A stretch of protein backbone with unpaired amides and carbonyls poses a chemical problem: a partner that displaces their water must replace the hydrogen bonds, while fitting its side chains among oily, aromatic and charged neighbours. That was the problem on our target, a VOC domain-containing protein from Actinomycetes. All structures and binding outcomes here were computed, not measured.

The target sequence: MRYDVATVRGGVPLAGAPRYRSGMAIDLYAGVCVGDYDRALDWYERLLGAPPSLETGEGEAVWDLGEHRALFIDHRPEHAGHGRHTIFVGTVEDLQVWVARVADRGIEPVRWEESPDGMREAMYQDPEGSVIYFGGTPADAARPSAGAPRHTS

The starting minibinder, 67 residues long: MTYRELALEFLRENGLLAKGNSYRLVFADDETGEELAEERIYLDPDDDDYDDLDFPPYGRSKIIALR

Predicted complex (target, then binder):
């Protein structure tokens, strides 16, 4: 829905107000603070199965996950180990394939969880304590549009 | 409403408010692609500024990968 209405006070529109969702796109970068950047870079490359899409040279690396979404790591030792994100990779079957591929790269989930709605999640812990879940939806759910990140390995 | 307030509202609406998480949100004009704002948000567990936010009990963020 486009949101075109300006707030008017005294007959003069409010200048510079951001357009509320209408006419505006939002890109989300979900971040993990890390203490040892080079170790984290290697670990996340193995977890995600690809080199980062971008390294900034200032202690940040980004993996594109699809339209308007990304994961990044950020060198912030004082905040390391507190990240918690879930990345959906498709159905539960897609998730099992994904987890097997991550295991081929040397990383095993620390546990599996199932939600009341039948979603399954594989929990991974990075070397400093941050947690990444990969999620999969039940195969008999309405045809989900969500897909796994493109995986080149 | 400021871009920071919009960023926090976006995180809340999408179930992404979790102490300990870091986010970067980039707001752009969807016709031109011009970047309007960038907000970097760290939900510091020890920062009193976030004590009034309504955090979910598990603090888990949820990202849906799109193709």
């Amino acid at each position: 829905m486009r949101y075109d209405v300006a707030t008017v006070r005294g007959g003069v529109p409010l200048a510079g107000a951001p357009r509320y969702r209408s006419g505006m796109a939002i890109d989300l970068y979900a971040g993990v603070c890390v203490g040892d950047y080079d170790r984290a870079l290697d670990w996340y490359e193995r977890l995600l199965g690809a080199p980062p899409s971008l390294e900034t040279g200032e202690g940040e690396a980004v993996w594109d996950l699809g339209e308007h979404r990304a994961l990044f790591i950020d060198h912030r030792p004082e905040h390391a180990g507190h990240g918690r994100h879930t990345i959906f990779v498709g159905t539960v079957e897609d998730l099992q394939v994904w987890v097997a591929r991550v295991a081929d790269r040397g990383i095993e989930p620390v546990r599996w969880e199932e939600s009341p709605d039948g979603m399954r999640e594989a929990m991974y812990q990075d070397p400093e304590g941050s947690v990444i879940y990969f999620g999969g939806t039940p195969a008999d759910a309405a045809r989900p549009s969500a897909g796994a990140p493109r995986h080149t390995s | 409403m400021t871009y920071r307030e919009l960023a926090l509202e976006f995180l809340r609406e999408n179930g992404l408010l979790a102490k300990g998480n870091s986010y970067r949100l980039v707001f752009a004009d969807d016709e031109t692609g011009e970047e309007l704002a960038e907000e970097r948000i760290y939900l510091d567990p020890d920062d009193d500024d976030y004590d009034d936010l309504d955090f979910p009990p598990y603090g888990r963020s949820k990202i849906i990968a799109l193709r």

The binder's first strand paired with the target's backbone from Ala25 to Gly31, a helix lay alongside, and a loop near its C-terminus followed target residues Arg84 to Phe88. Each design was made from, and compared with, the best so far, which I call the reference. Mutations are always in the binder.

## Design 1: R24F

Arg24, in the first strand, paired its backbone with target Tyr29 and lay against that ring and Phe72. Phenylalanine here was predicted to be harmless, and the reference stayed. The same contacts survived, suggesting that this position offered the aromatic rings a surface to rest on and did not need its charge.

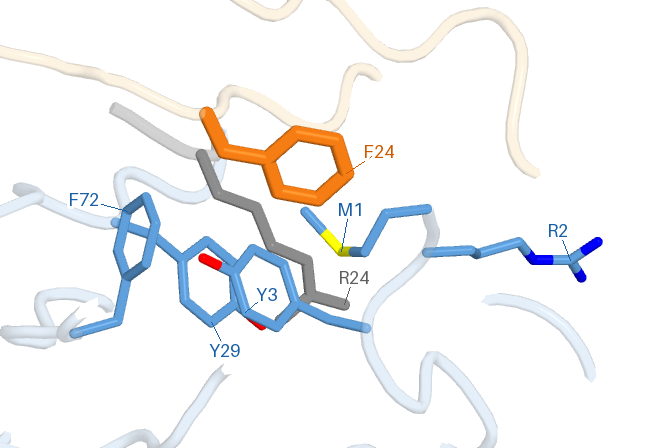
R24F near target Tyr29 and Phe72, with the old side chain gray, the new one orange and target residues blue. Dashes in these pictures mark polar contacts in a single prediction; only those that persist from model to model count as bonds in the text.

## Design 2: Y23K

Next door, Tyr23 rested on target Leu28, Ala30 and His85. With lysine, the design was far less likely to bind, by the model. Lys23 still reached Leu28 and Ala30 but lost His85, as did a hydrogen bond from binder Ser61. A flexible, charged chain was probably a poor substitute for a broad ring in this largely nonpolar spot.

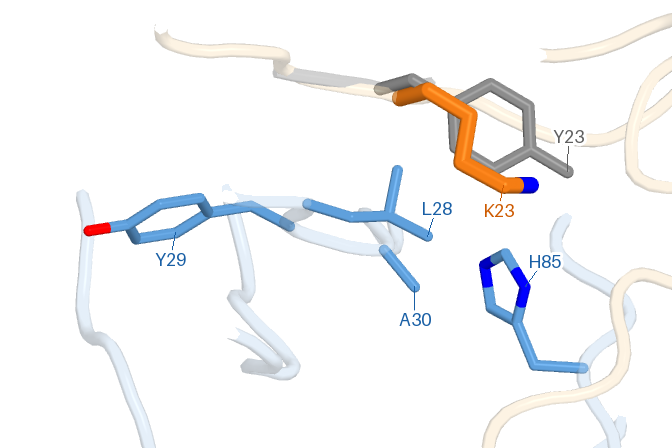
Y23K with target Leu28, Ala30 and His85.

## Design 3: L11Y, L25D, R67K

Helix residue Leu11 grazed target Leu28, strand residue Leu25 sat against Ile26 and Leu28, and terminal Arg67 brushed Glu67. The combination was predicted to be severely damaging. Tyr11 and Lys67 remained marginal, while Asp25 withdrew from the hydrophobic patch and binder Phe10 lost target Leu28. I suspect the carboxylate among oily side chains, although it was never tested alone.

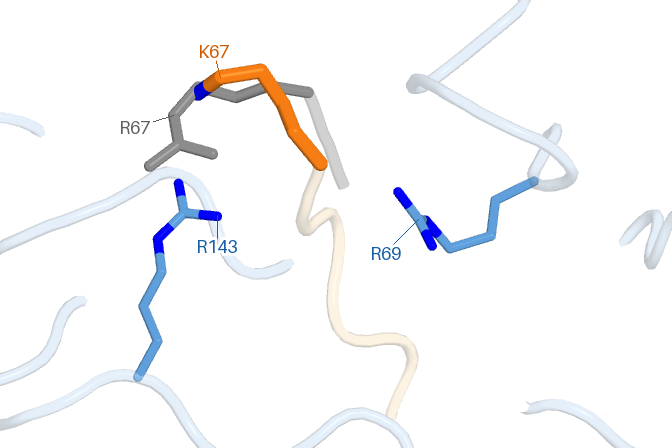
R67K with target Arg69 and Arg143, the old binder superimposed on the new pose.

## Design 4: Y23L, V26M, A28T

Here Tyr23, with its ring on target Leu28, Ala30 and His85, changed along with Val26 and Ala28, whose backbones bonded to target Asp27 and Ala25. This design came out behind in the prediction. The backbone bonds held, but Leu23 missed His85 and binder Phe10 left target Leu28. Hydrophobicity alone may not have been enough at position 23, though the other mutations could share the blame.

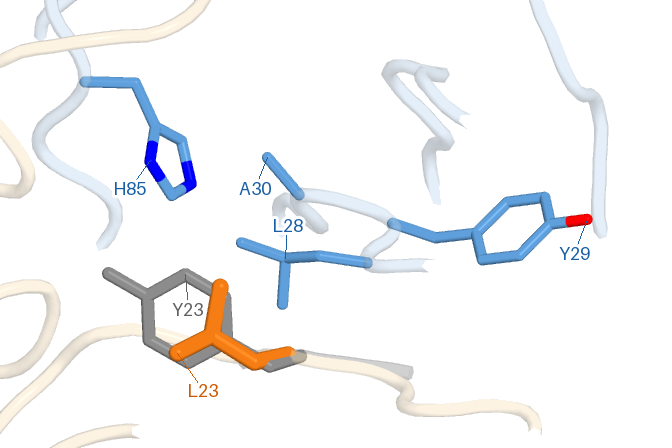
Y23L with target Leu28, Ala30 and His85.

## Design 5: L25M

Leu25, which covered target Ile26 and Leu28, now changed by itself. Methionine was predicted to be tolerated, without displacing the reference. It kept Leu28 and gave up Ile26, so a flexible nonpolar chain apparently served about as well.

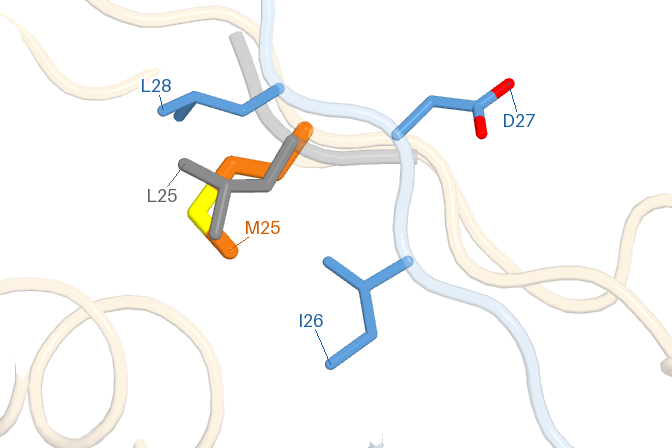
L25M beside target Ile26, Asp27 and Leu28.

## Design 6: L11V, L25F, D29T

Leu25 again sat on target Ile26 and Leu28, while Leu11 only skimmed Leu28 and Asp29, at the strand's end, skimmed Gly23. The result was inferior by the score. Phe25 held only Leu28, and Val11 and Thr29 made no lasting contact. Binder Phe10 lost target Leu28, and binder Asp30 its backbone bond to target Gly23. Repacking between helix and strand may have loosened this end, but no single mutation could be blamed.

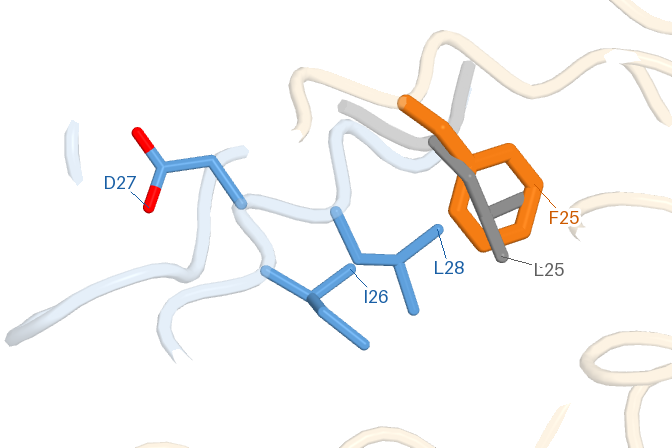
L25F beside target Ile26, Asp27 and Leu28.

## Design 7: D29E, E31Y, Y42P

Asp29 lightly touched target Gly23, loop residue Glu31 had no steady partner, and Tyr42, in the second strand, leaned on target Cys33 and His79. Together these mutations were predicted to be harmful. Tyr31 found target Ala25 and His68 and hydrogen-bonded to the Ile26 backbone, but Pro42 lost the target, and binder Asp30 its bond to Gly23. Proline lacks an amide hydrogen and may have disturbed the binder's sheet.

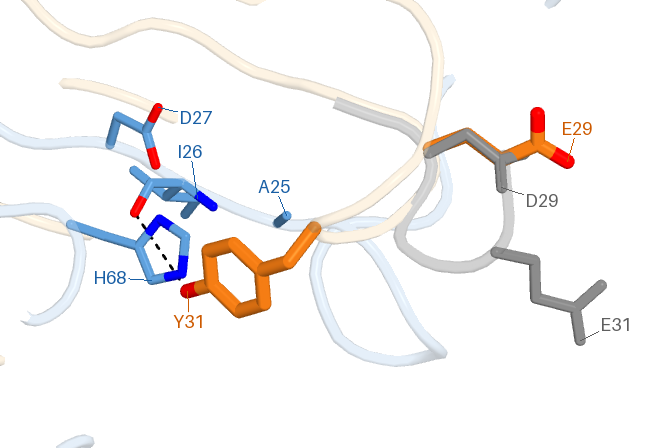
E31Y and D29E with target Ala25, Ile26, Asp27 and His68, the old binder overlaid on the new pose.

## Design 8: N21D

Asn21, opening the first strand, hydrogen-bonded to the backbone of target Arg84 and touched His85. Aspartate made the design less likely to bind, by the model. The His85 contact remained, but the hydrogen bond disappeared. Aspartate has nearly the same shape but no side-chain donor, which plausibly explains the loss.

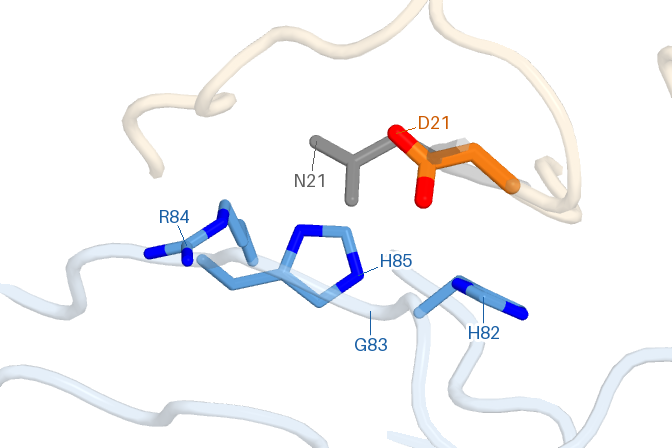
N21D near target Gly83, Arg84 and His85.

## Design 9: L6V, G59W, K62P

Leu6, in the helix, grazed target Tyr20 and Met24. In the C-terminal loop, Gly59 brushed target Arg84 and Lys62 lay against Phe88. The prediction put this design level with the reference, so it was not kept. Val6 lost contact, Trp59 stayed peripheral, and Pro62 just reached target Thr86. Binder Ile63 gained Phe88, but the loop's backbone pairing with Thr86 was lost, so gains and losses may have cancelled.

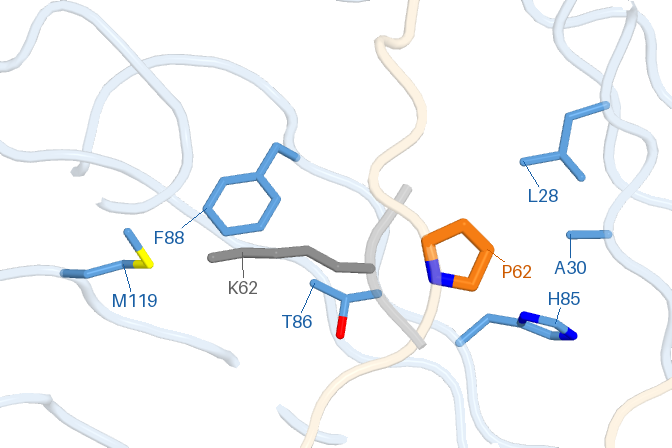
K62P with target His85, Thr86 and Phe88.

## Design 10: Y42W

Tyr42 had bridged target Cys33 and His79. Enlarging it to tryptophan was predicted to be harmless, though no better. Trp42 kept Cys33 and let go of His79, so the extra ring apparently bought no useful surface.

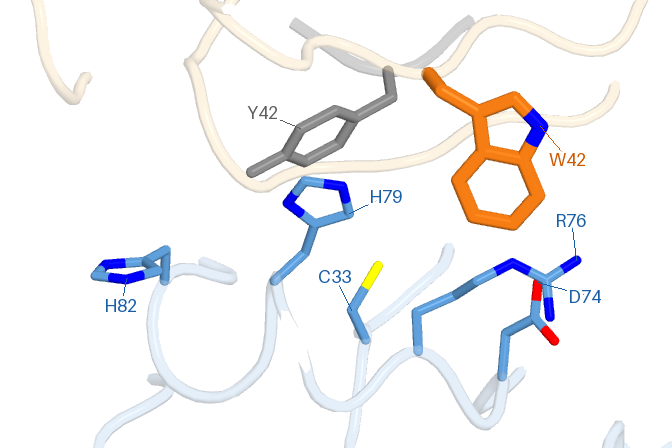
Y42W with target Cys33, Arg76 and His79.

## Design 11: S22I, A28S, L66F

Ser22 touched target Gly31 and paired with its backbone, Ala28 paired with target Ala25, and Leu66, near the terminus, only skirted target Leu65 and Glu67. This design came out ahead in the prediction and became the reference, with all three mutations.

Ile22 kept serine's contacts and extended to target Cys33, Phe72 and Arg76. Phe66 settled against target Leu65 and Ile87, while Ser28 simply preserved the backbone bond. Isoleucine suits a strand and buries more nonpolar surface than serine, so added packing at 22 and 66 was a likely cause, though neither was isolated.

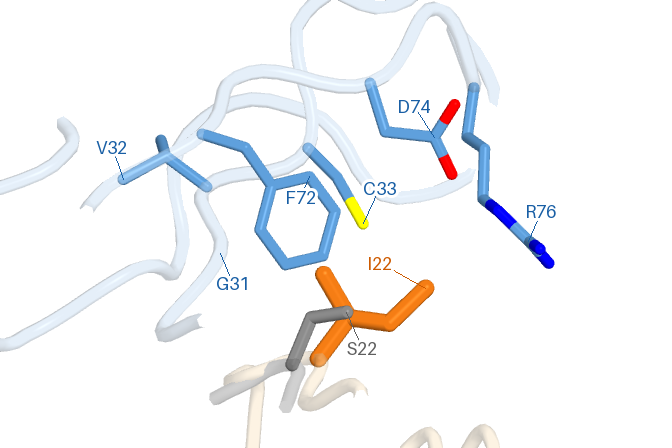
S22I with target Gly31, Cys33, Phe72 and Arg76.

## Design 12: V26I

In the new reference, Val26 paired with target Asp27 and touched Tyr29. Isoleucine was neither superior nor inferior by the score, and valine stayed. Both contacts persisted, as one might expect of another branched, strand-favoring residue.

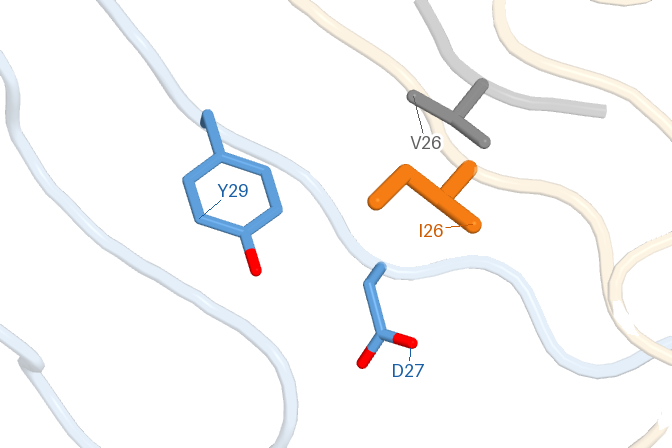
V26I beside target Asp27 and Tyr29.

## Design 13: R60K

Loop residue Arg60 was well connected, with salt bridges to target Glu113 and Glu121, a hydrogen bond to Thr86, and contact with Arg84 and Tyr133. Lysine was predicted to be tolerated, leaving the reference unchanged. Only the Glu121 bridge remained. Arginine's wider network apparently contributed less than its appearance suggested.

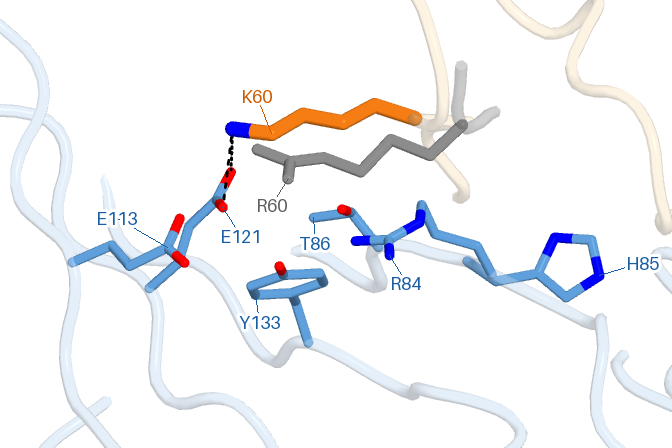
R60K with target Thr86, Glu113, Glu121 and Tyr133.

## Design 14: L25V

Leu25 still lay on target Ile26 and Leu28. With valine, the design was about as likely to bind, by the model, and leucine was retained. Val25 only grazed the patch, while binder Arg24 gained a salt bridge to target Glu60. As with methionine, a modest nonpolar side chain seemed sufficient.

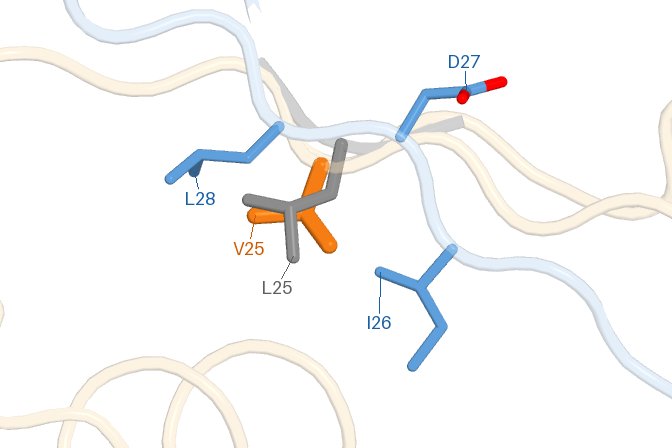
L25V beside target Ile26, Asp27 and Leu28.

## Design 15: K62P

By now Lys62 made only glancing contact with target Thr86. Proline, introduced alone, was predicted to be advantageous and was carried forward. Its backbone hydrogen-bonded with that of Thr86, binder Arg60 bonded through backbone to target Arg84, and binder Ser61 settled against Arg84 and His85.

Proline restricts the backbone and may have held the loop in a shape suited to pairing. The same mutation had brought no net gain in design 9, so its value probably depended on the surrounding sequence.

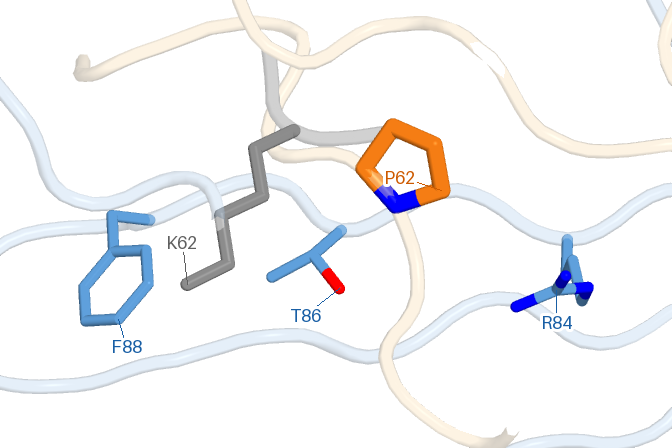
K62P with target Arg84, Thr86 and Phe88.

## Design 16: Y23I, Y42H, I64M

Tyr23 covered target Leu28, Ala30 and His85, and Tyr42 touched Cys33 and hydrogen-bonded to His79. Loop residue Ile64 now nestled among target Ala30, His85 and Ile87, with backbone bonds to Arg69 and Thr86. Replacing them together put the design far behind in the prediction. Ile23 made only light contact, His42 kept just His79, and Met64 lost its hold entirely. Weakening strand and loop at once probably accounted for the size of the drop.

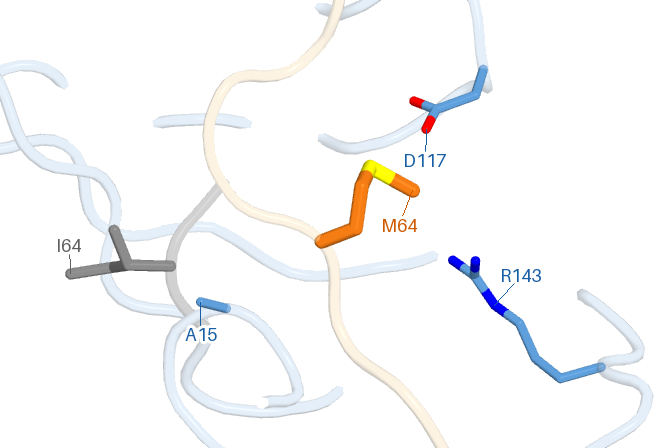
I64M with target Ala15, Asp117 and Arg143, the old binder superimposed on the new pose.

## Design 17: E13R

Helix residue Glu13 had initially formed a salt bridge with target Arg21, but had no steady partner in this reference. Reversing its charge was predicted to be harmless, and the reference stood. Arg13 merely brushed target Tyr3, consistent with a position on the fringe of the interface.

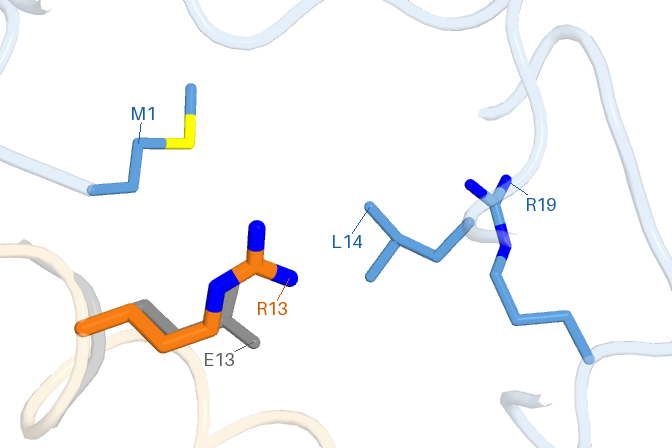
E13R with target Met1, Leu14 and Arg19.

## Design 18: N21Y, P62Q, I63Q

Asn21 bonded to the target's Arg84 backbone and touched His85, Pro62 paired with target Thr86, and Ile63 rested on Thr86 and Phe88. The design was greatly inferior by the score. Tyr21 and Gln62 kept those hydrogen bonds, but Gln63 lost Phe88, and binder Ile22 and Tyr42 both left target Cys33. A looser, more polar loop or the bulk of Tyr21 could have been responsible.

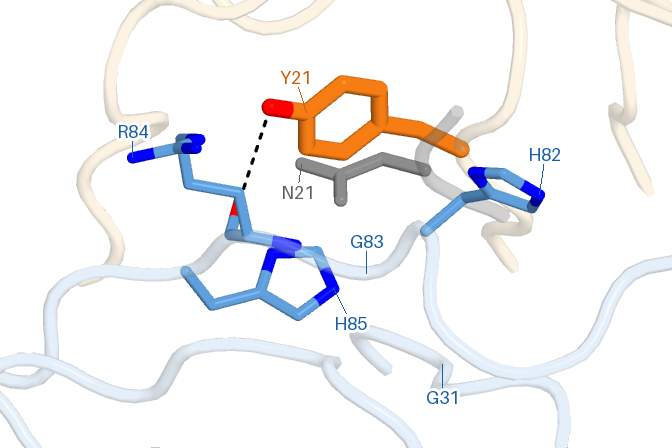
N21Y with target Gly31, Arg84 and His85.

## What the predictions favored

The best overall was design 15, carrying S22I, A28S, K62P and L66F. It was predicted to be far superior to the start, with a confidently modelled interface.

Its sequence: MTYRELALEFLRENGLLAKGNIYRLVFSDDETGEELAEERIYLDPDDDDYDDLDFPPYGRSPIIAFR

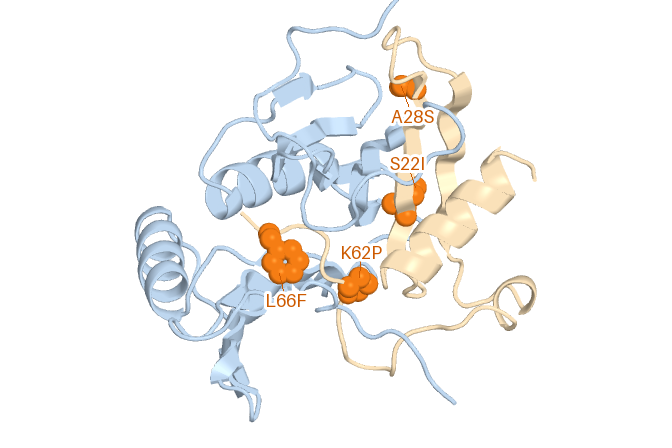
The final complex, with the target pale blue, the binder pale orange and side chains that differ from the start as orange spheres.

The predictions favored a binder that paired backbone with two target segments, Gly23 to Gly31 and Arg84 to Phe88, and covered the surface around them with nonpolar side chains. In the binder's first strand, that meant asparagine's hydrogen-bond donor at 21, isoleucine at 22 reaching target Cys33 and Phe72, and tyrosine at 23 spanning target Leu28, Ala30 and His85. Position 25 accepted leucine, methionine or valine, and 42 a large aromatic ring. In the loop, the favored arrangement was proline at 62 followed by hydrophobic residues at 63, 64 and 66, facing target Ile87 and Phe88.

Binder charges at 13 and 24, and arginine rather than lysine at 60, mattered little. The clearest things to avoid were lysine at 23 and aspartate at 21. With less certainty, because they came in combinations, the predictions also disfavored aliphatic residues at 23, aspartate at 25, proline at 42, and changes that pulled binder Phe10 off target Leu28 or loosened the loop's hydrophobic grip.